User: How can a nanobody grip a surface where nonpolar side chains lie among charges of both signs? The target is an RNA polymerase alpha subunit C-terminal domain-containing protein from Oribacterium asaccharolyticum.

Target: MEKNLETFTPIEELHLMVRSYECLKRAGVDSVEKLKMLSEEDLANVRNLGRRNIVDIQRKLAEREEKNANEGNSVQNADEKC

Starting nanobody: QVQLQESGGGLVQPGGSLRLSCAASGSSIRTYDMGWYRQAPGKQRELVAAIEFGGSTKYADSVKGRFTISRDNAKNTVYLQMNSLKPEDTAVYYCTADNKIEGKSYWGQGTQVTVSS

The two are predicted to dock like this:
């Protein structure tokens, strides 16, 4: 269907770690729209994708969603001291 | 583990239409690439149409403009609308489900489509 082309956001826009990008592309997840369709269980089942990579993917996806939702609240820092 | 059940096959005259359905059970097809293959007697199985879990579609050249694949994730079902049928479309049609995330593939048992005068 032609509408898919107008909503295609390449997965590269998330600036993922190389391993994350490779694993998602191999699994056919080549767009942010497809990534958003995955549950936590789906993401955990992507072969060769480690826990650190999953956390990074989820964080970067959440950051993108905040950016798209406007200039709302700033992302909280996860600094160890503060 | 996905079980696929095709339906909607039958006998139809040239120029006619059929709609095939593939009902999935056991798991959601939300993250599966779905497809239809066909095999005529004495021939190799060939891809007819595919639809990715993101909605993108592909068709064999021999069916472009005549066949349409679609999916309804809420009903866990995939469809193949076949219009302007020709005797050459006579085959057993198989539904497939492919989950590249887990590297798993499933096939239905097939439904016969016969296009004859």
């Amino acid at each position: 269907m032609e509408k898919n082309l107008e909503t295609f956001t390449p997965i590269e826009e998330l600036h993922l770690m190389v391993r994350s990008y490779e694993c998602l592309k191999r699994a056919g997840v080549d767009s942010v729209e497809k990534l958003k369709m995955l549950s936590e269980e789906d993401l955990a089942n992507v072969r060769n994708l480690g826990r650190r990579n999953i956390v990074d993917i989820q964080r970067k996806l959440a950051e993108r969603e905040e950016k798209n939702a406007n200039e709302g609240n700033s992302v909280q820092n996860a600094d160890e001291k503060c | 583990q996905v079980q696929l059940q095709e339906s909607g096959g039958g006998l139809v005259q040239p120029g006619g239409s059929l709609r095939l359905s593939c009902a999935a059970s056991g798991s959601s097809i939300r993250t599966y690439d779905m497809g239809w293959y066909r095999q005529a007697p004495g021939k190799q199985r060939e891809l007819v149409a595919a639809i990715e879990f993101g909605g993108s579609t592909k068709y064999a050249d021999s069916v472009k403009g005549r066949f349409t694949i679609s999916r309804d994730n809420a009903k866990n079902t995939v469809y193949l609308q076949m219009n302007s049928l020709k005797p050459e479309d006579t085959a057993v049609y198989y539904c497939t489900a492919d989950n590249k995330i887990e590297g798993k593939s499933y096939w239905g048992q097939g439904t016969q489509v016969t296009v004859s005068s």

Reply: It has to cover the nonpolar atoms without stranding the charges. Nothing here is measured: a model predicts every structure and every effect on binding. Numbering is sequential along each chain, with no antibody scheme. Mutations are in the nanobody, each mutant being built on and compared with the best design so far.

User: In CDR1, R30 hydrogen-bonds to the target's M37 backbone and forms a salt bridge with its D42. In CDR3, K100 rests on target A27. True or false: R30W with K100Y changes predicted binding very little.

Reply: False; predicted binding deteriorates sharply, and no reliable complex emerges. Tryptophan cannot replace the salt bridge, though either mutation could be responsible.

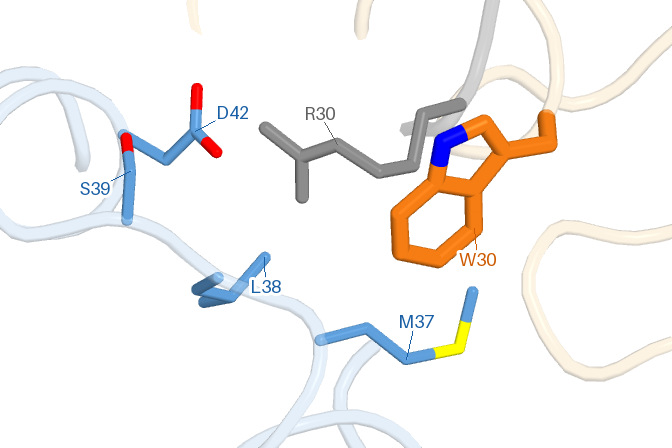
R30W overlaid on the earlier pose near target M37 and D42, with the old side chain gray, the new one orange and target residues blue. These views use one predicted model apiece and draw its polar contacts as dashes; a bond that most other predictions lack is treated as absent in the text.

User: E52, in CDR2, forms a salt bridge with target K34. Would you keep or drop E52Y with K100V?

Reply: Drop it; predicted binding suffers badly, with no convincing pose. Losing the charge opposite K34 is a plausible cause, but K100 changes too.

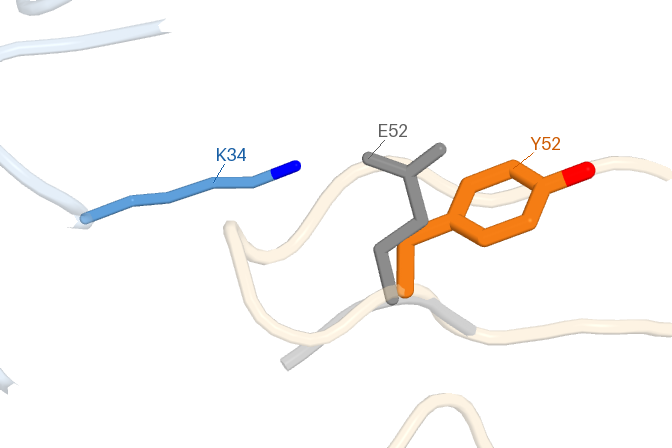
E52Y overlaid on the earlier pose near target K34.

User: At the same positions, is E52D with K100R expected to bind less well?

Reply: No, better binding is predicted, and both carry forward. The pose shifts. D52 keeps the salt bridge and lies against K34, while R100 still touches A27 and hydrogen-bonds to the target's R26 backbone. Preserving both charges with a different reach may improve the fit.

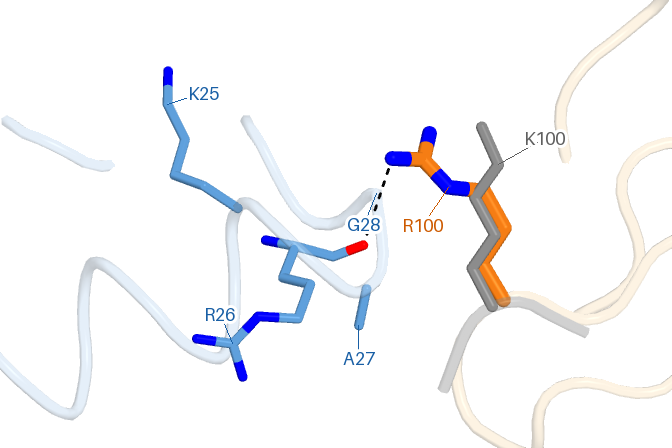
K100R beside target R26 and A27.

User: G103 and S105, in CDR3, make no lasting target contact. True or false: G103D with S105G boosts predicted affinity.

Reply: False; predicted affinity falls steeply, and the placement becomes uncertain. Contacts don't explain this, though moving a flexible glycine could reshape the loop.

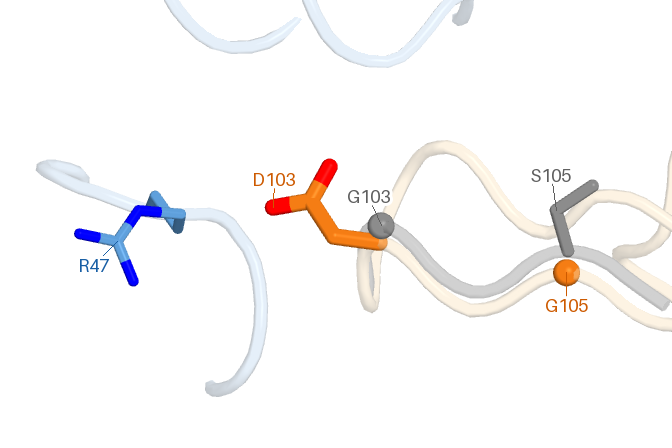
G103D and S105G, shown with target R47.

User: G54, in CDR2, grazes target K34 and M37, while I101, in CDR3, nestles against target L38, N45 and V46. Is G54Q with I101T predicted to make the nanobody stick better?

Reply: No, predicted binding is far worse, with no dependable pose. Threonine offers less nonpolar surface, and glutamine may crowd the space that glycine leaves.

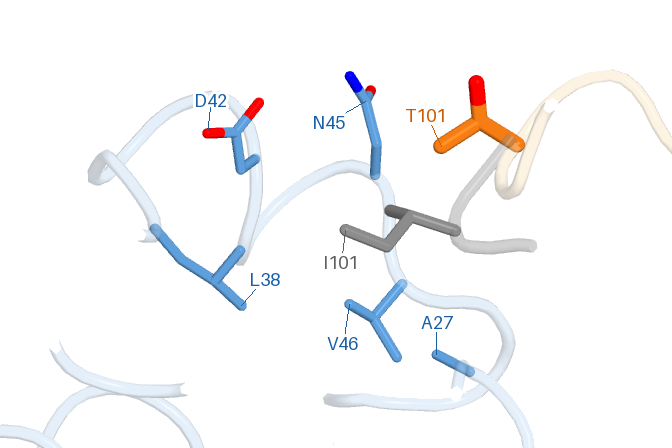
I101T overlaid on the earlier pose near target L38, N45 and V46.

User: E102, in CDR3, touches and hydrogen-bonds to target N45. True or false: E102Y with S105G changes predicted binding very little.

Reply: False; predicted binding improves, and both mutations stay. Y102 lies against target D42 and N45 and hydrogen-bonds to D42, while G105 stays clear. Tyrosine probably suits this spot because it offers a broad ring and a hydrogen-bond donor near an acid, though its effect is not isolated.

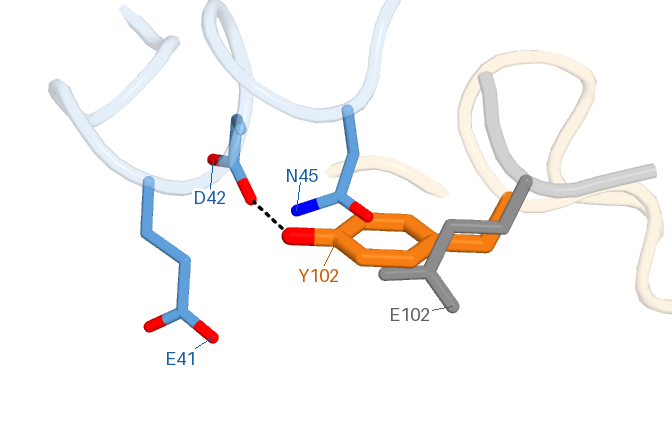
E102Y beside target E41, D42 and N45.

User: With Y102 on D42 and N45, and G103 making no steady contact, would you keep or drop Y102K with G103D?

Reply: Drop it; predicted binding suffers. D103 gains a salt bridge with target R47, but K102 only brushes D42 and N45. The new charge pair apparently cannot make up for the lost tyrosine.

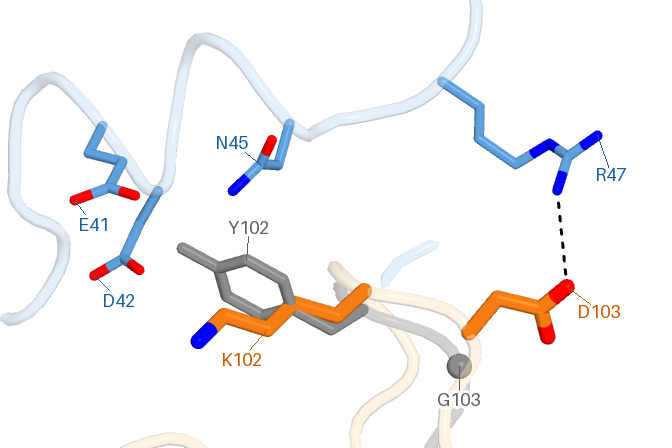
Y102K and G103D with target D42, N45 and R47.

User: F53, in CDR2, sits against target K34, M37 and L38. R100 now rests on A27, close to the like charge of K34. Is F53Y with R100D expected to bind less well?

Reply: Yes, predicted binding is much weaker, and the model cannot settle on a pose. Any relief of repulsion is evidently not enough. The added hydroxyl may fit the nonpolar patch poorly, or aspartate may be too short to replace arginine.

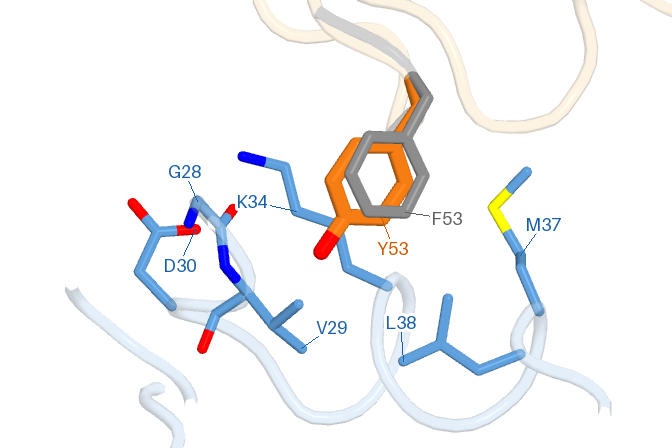
F53Y overlaid on the earlier pose near target K34, M37 and L38.

User: D52 pairs with K34, and F53 covers the neighboring patch. True or false: D52Q with F53E raises predicted affinity.

Reply: False; it drops sharply, leaving no trustworthy complex. Although the acid moves only one position, it would likely face M37 and L38, where burying a charge is costly.

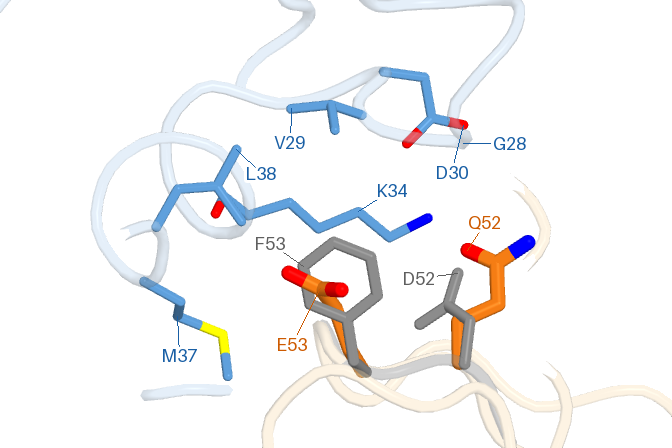
F53E and D52Q overlaid on the earlier pose near target K34, M37 and L38.

User: I101 contacts L38, N45 and V46, and Y102 contacts D42 and N45. Does I101V with Y102N improve predicted binding?

Reply: No, it makes it far worse, with no clear docking arrangement. Both side chains shrink, which probably leaves CDR3 too little surface against the target.

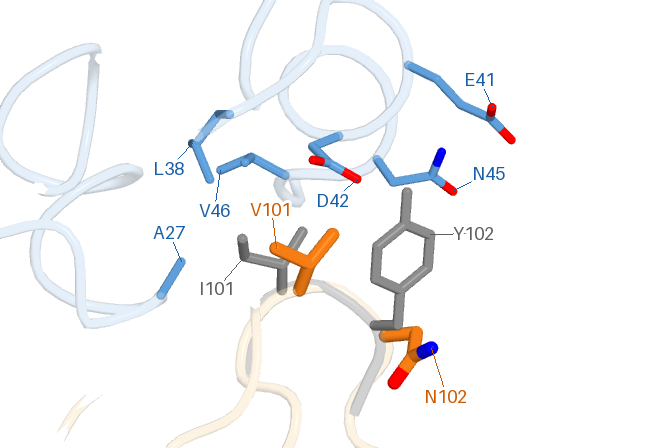
I101V and Y102N overlaid on the earlier pose near target L38, D42, N45 and V46.

User: T31, in CDR1, skims target M37, L38 and D42. True or false: T31H, with F53Q replacing the ring on M37 and L38, barely changes predicted binding.

Reply: False; it deteriorates greatly, and the pose is unresolved. Polar glutamine is probably a poor substitute for the ring, and histidine's bulk could also interfere.

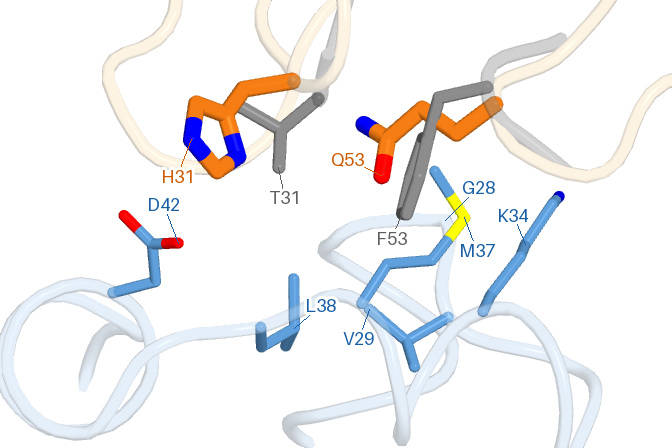
F53Q and T31H overlaid on the earlier pose near target M37, L38 and D42.

User: Would you keep or drop D52Q with I101V, altering the K34 salt bridge and the contact with L38, N45 and V46?

Reply: Drop it; predicted binding suffers badly. Q52 still touches K34 and hydrogen-bonds to it, but without a charge pair. V101 retains N45 but loses L38 and V46, suggesting that isoleucine's extra carbon provides useful reach.

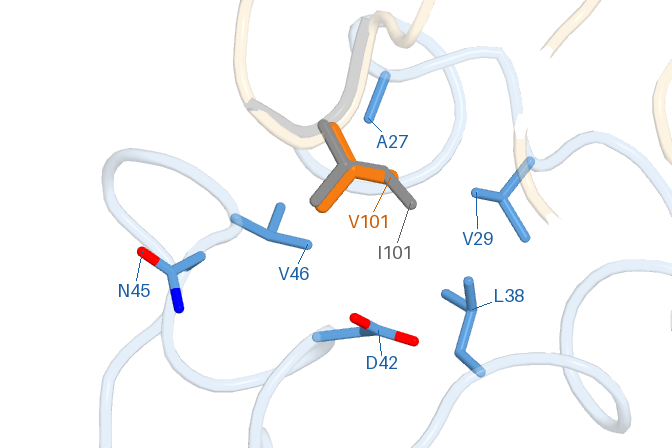
I101V with target L38, N45 and V46.

User: Neither D98 nor G103, both in CDR3, steadily touches the target. Is D98E with G103D expected to bind less well?

Reply: No, better binding is predicted, and both are kept. E98 makes no lasting contact and D103 only grazes R47, so contacts explain little. Attraction to R47 or a change in loop shape may help. G103D and S105G, unfavorable together beside E102, now coexist, so context seems to matter.

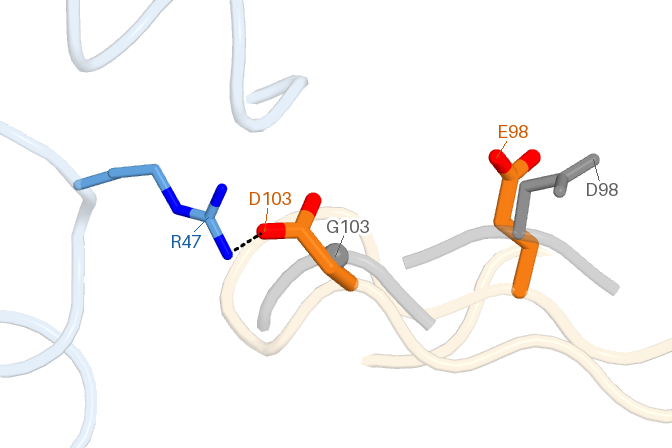
G103D and D98E, shown with target R47.

User: T57, in CDR2, has no regular target contact, whereas Y102 engages D42 and N45. True or false: T57N with Y102N boosts predicted affinity.

Reply: False; it goes down a long way. Neither asparagine holds on to the target. The vanished contacts at 102 are the likelier cause, asparagine apparently being too short.

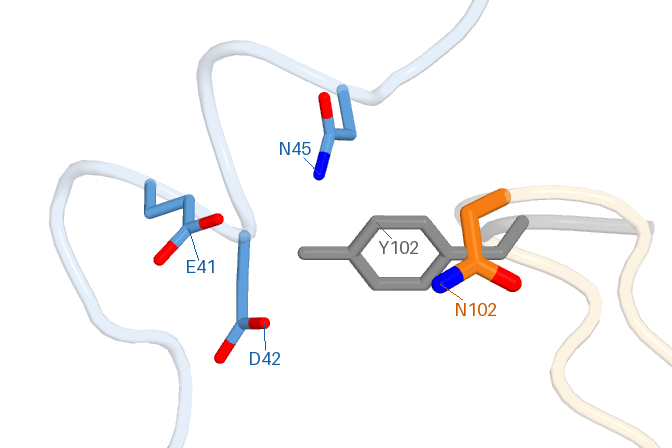
Y102N with target E41, D42 and N45.

User: R30 still hydrogen-bonds to the M37 backbone, and F53 lies on K34, M37 and L38. Is R30L with F53L predicted to make the nanobody stick better?

Reply: No, predicted binding is far worse, and no credible pose appears. Leucine's side chain cannot hydrogen-bond at 30 and may cover too little at 53, despite being nonpolar.

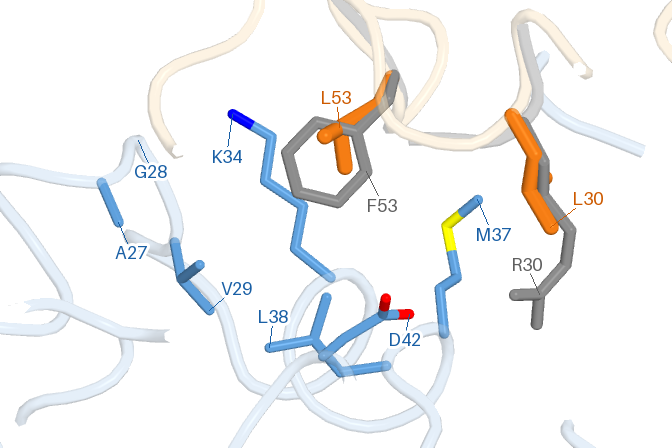
F53L and R30L overlaid on the earlier pose near target K34, M37 and L38.

User: D52 pairs with K34, and Y102 hydrogen-bonds to D42. True or false: D52P with Y102D leaves predicted binding much the same.

Reply: False; it deteriorates severely, with no reliable placement. Proline removes the charge and constrains the backbone, while D102 may be repelled by target E41 and D42.

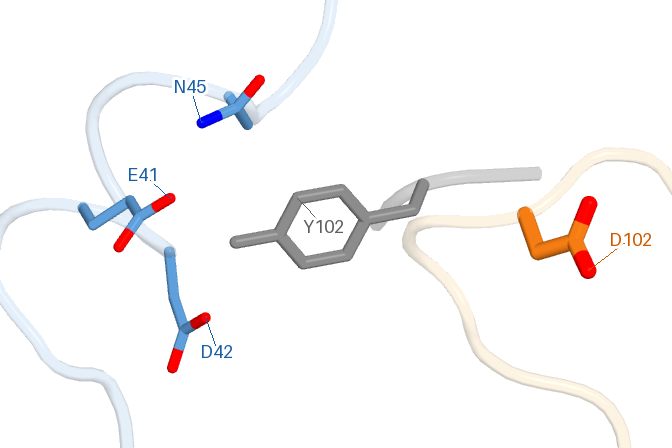
Y102D overlaid on the earlier pose near target E41, D42 and N45.

User: G54 lightly touches K34 and M37, and Y102 lies on D42 and N45. Would you keep or drop G54W with Y102K?

Reply: Drop it; predicted binding suffers heavily, and the pose is uncertain. Lysine again removes the ring, and tryptophan may not fit where glycine sits so near the target.

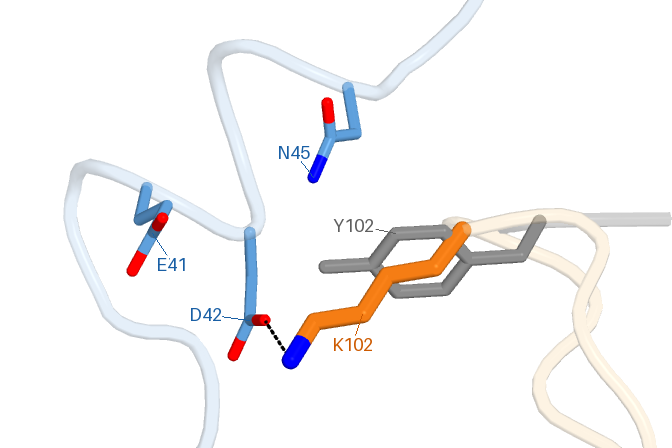
Y102K with target E41, D42 and N45.

User: G55, in CDR2, makes no lasting contact, while Y102 donates a hydrogen bond to D42. Is G55N with Y102F expected to bind less well?

Reply: Yes, predicted binding is weaker. F102 still rests on D42 and N45 but loses the hydrogen bond, and N55 stays off the target. This suggests the hydroxyl adds something beyond the ring, although G55N could affect its own loop.

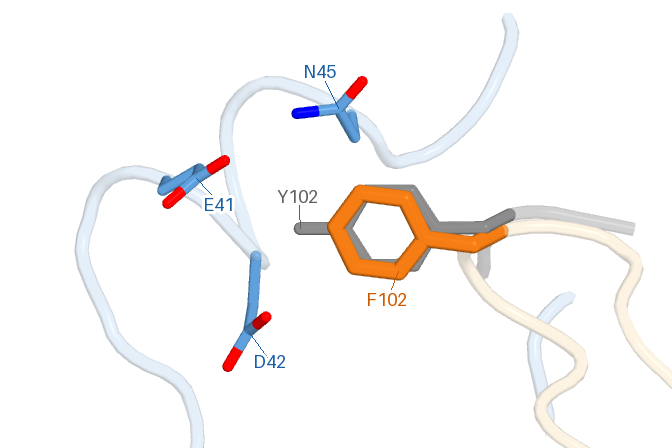
Y102F with target E41, D42 and N45.

User: Y102 engages D42 and N45, and D103 brushes R47. True or false: Y102N with D103G increases predicted affinity.

Reply: False; it falls sharply. Neither new residue keeps a steady target contact. Every mutant containing N102 fares far worse, which points toward the lost tyrosine.

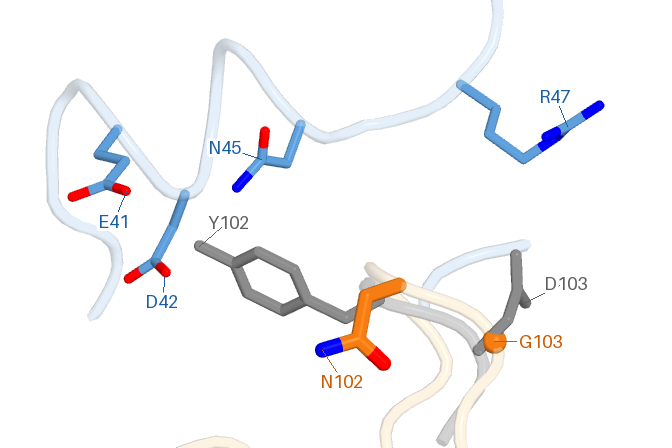
Y102N and D103G with target D42, N45 and R47.

User: Which design is best overall, and what does this target want?

Reply: The best carries E52D, D98E, K100R, E102Y, G103D and S105G. It is predicted to bind far better than the start, with a confidently modelled interface.

Final nanobody: QVQLQESGGGLVQPGGSLRLSCAASGSSIRTYDMGWYRQAPGKQRELVAAIDFGGSTKYADSVKGRFTISRDNAKNTVYLQMNSLKPEDTAVYYCTAENRIYDKGYWGQGTQVTVSS

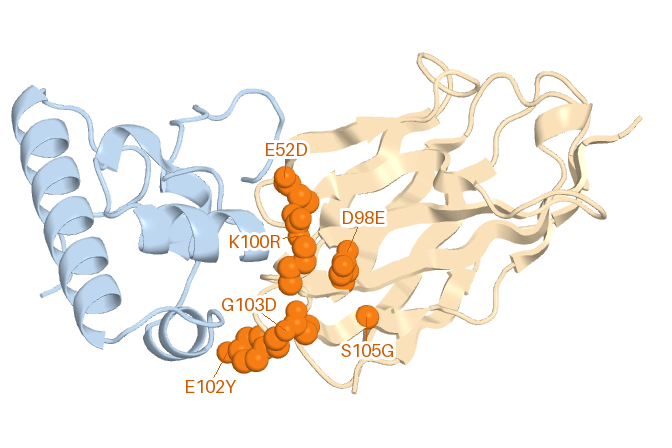
The final complex, with the target pale blue, the nanobody pale orange and side chains that differ from the start as orange spheres.

The predictions favor nonpolar contact flanked by well-placed polar groups. Nanobody F53 covers target K34, M37 and L38, and I101 reaches target L38, D42, N45 and V46. Position 52 favors an acid opposite K34, and 102 favors tyrosine, with its ring against D42 and N45 and a hydrogen bond to D42. Arginines suit 30, by the M37 backbone, and 100, against A27. E98, D103 and G105 have no clear contact role.

The predictions argue against losing the charge at 52, replacing F53 or Y102, shrinking I101, or adding bulk at 54. Because mutations come in pairs, each single-position preference remains an inference.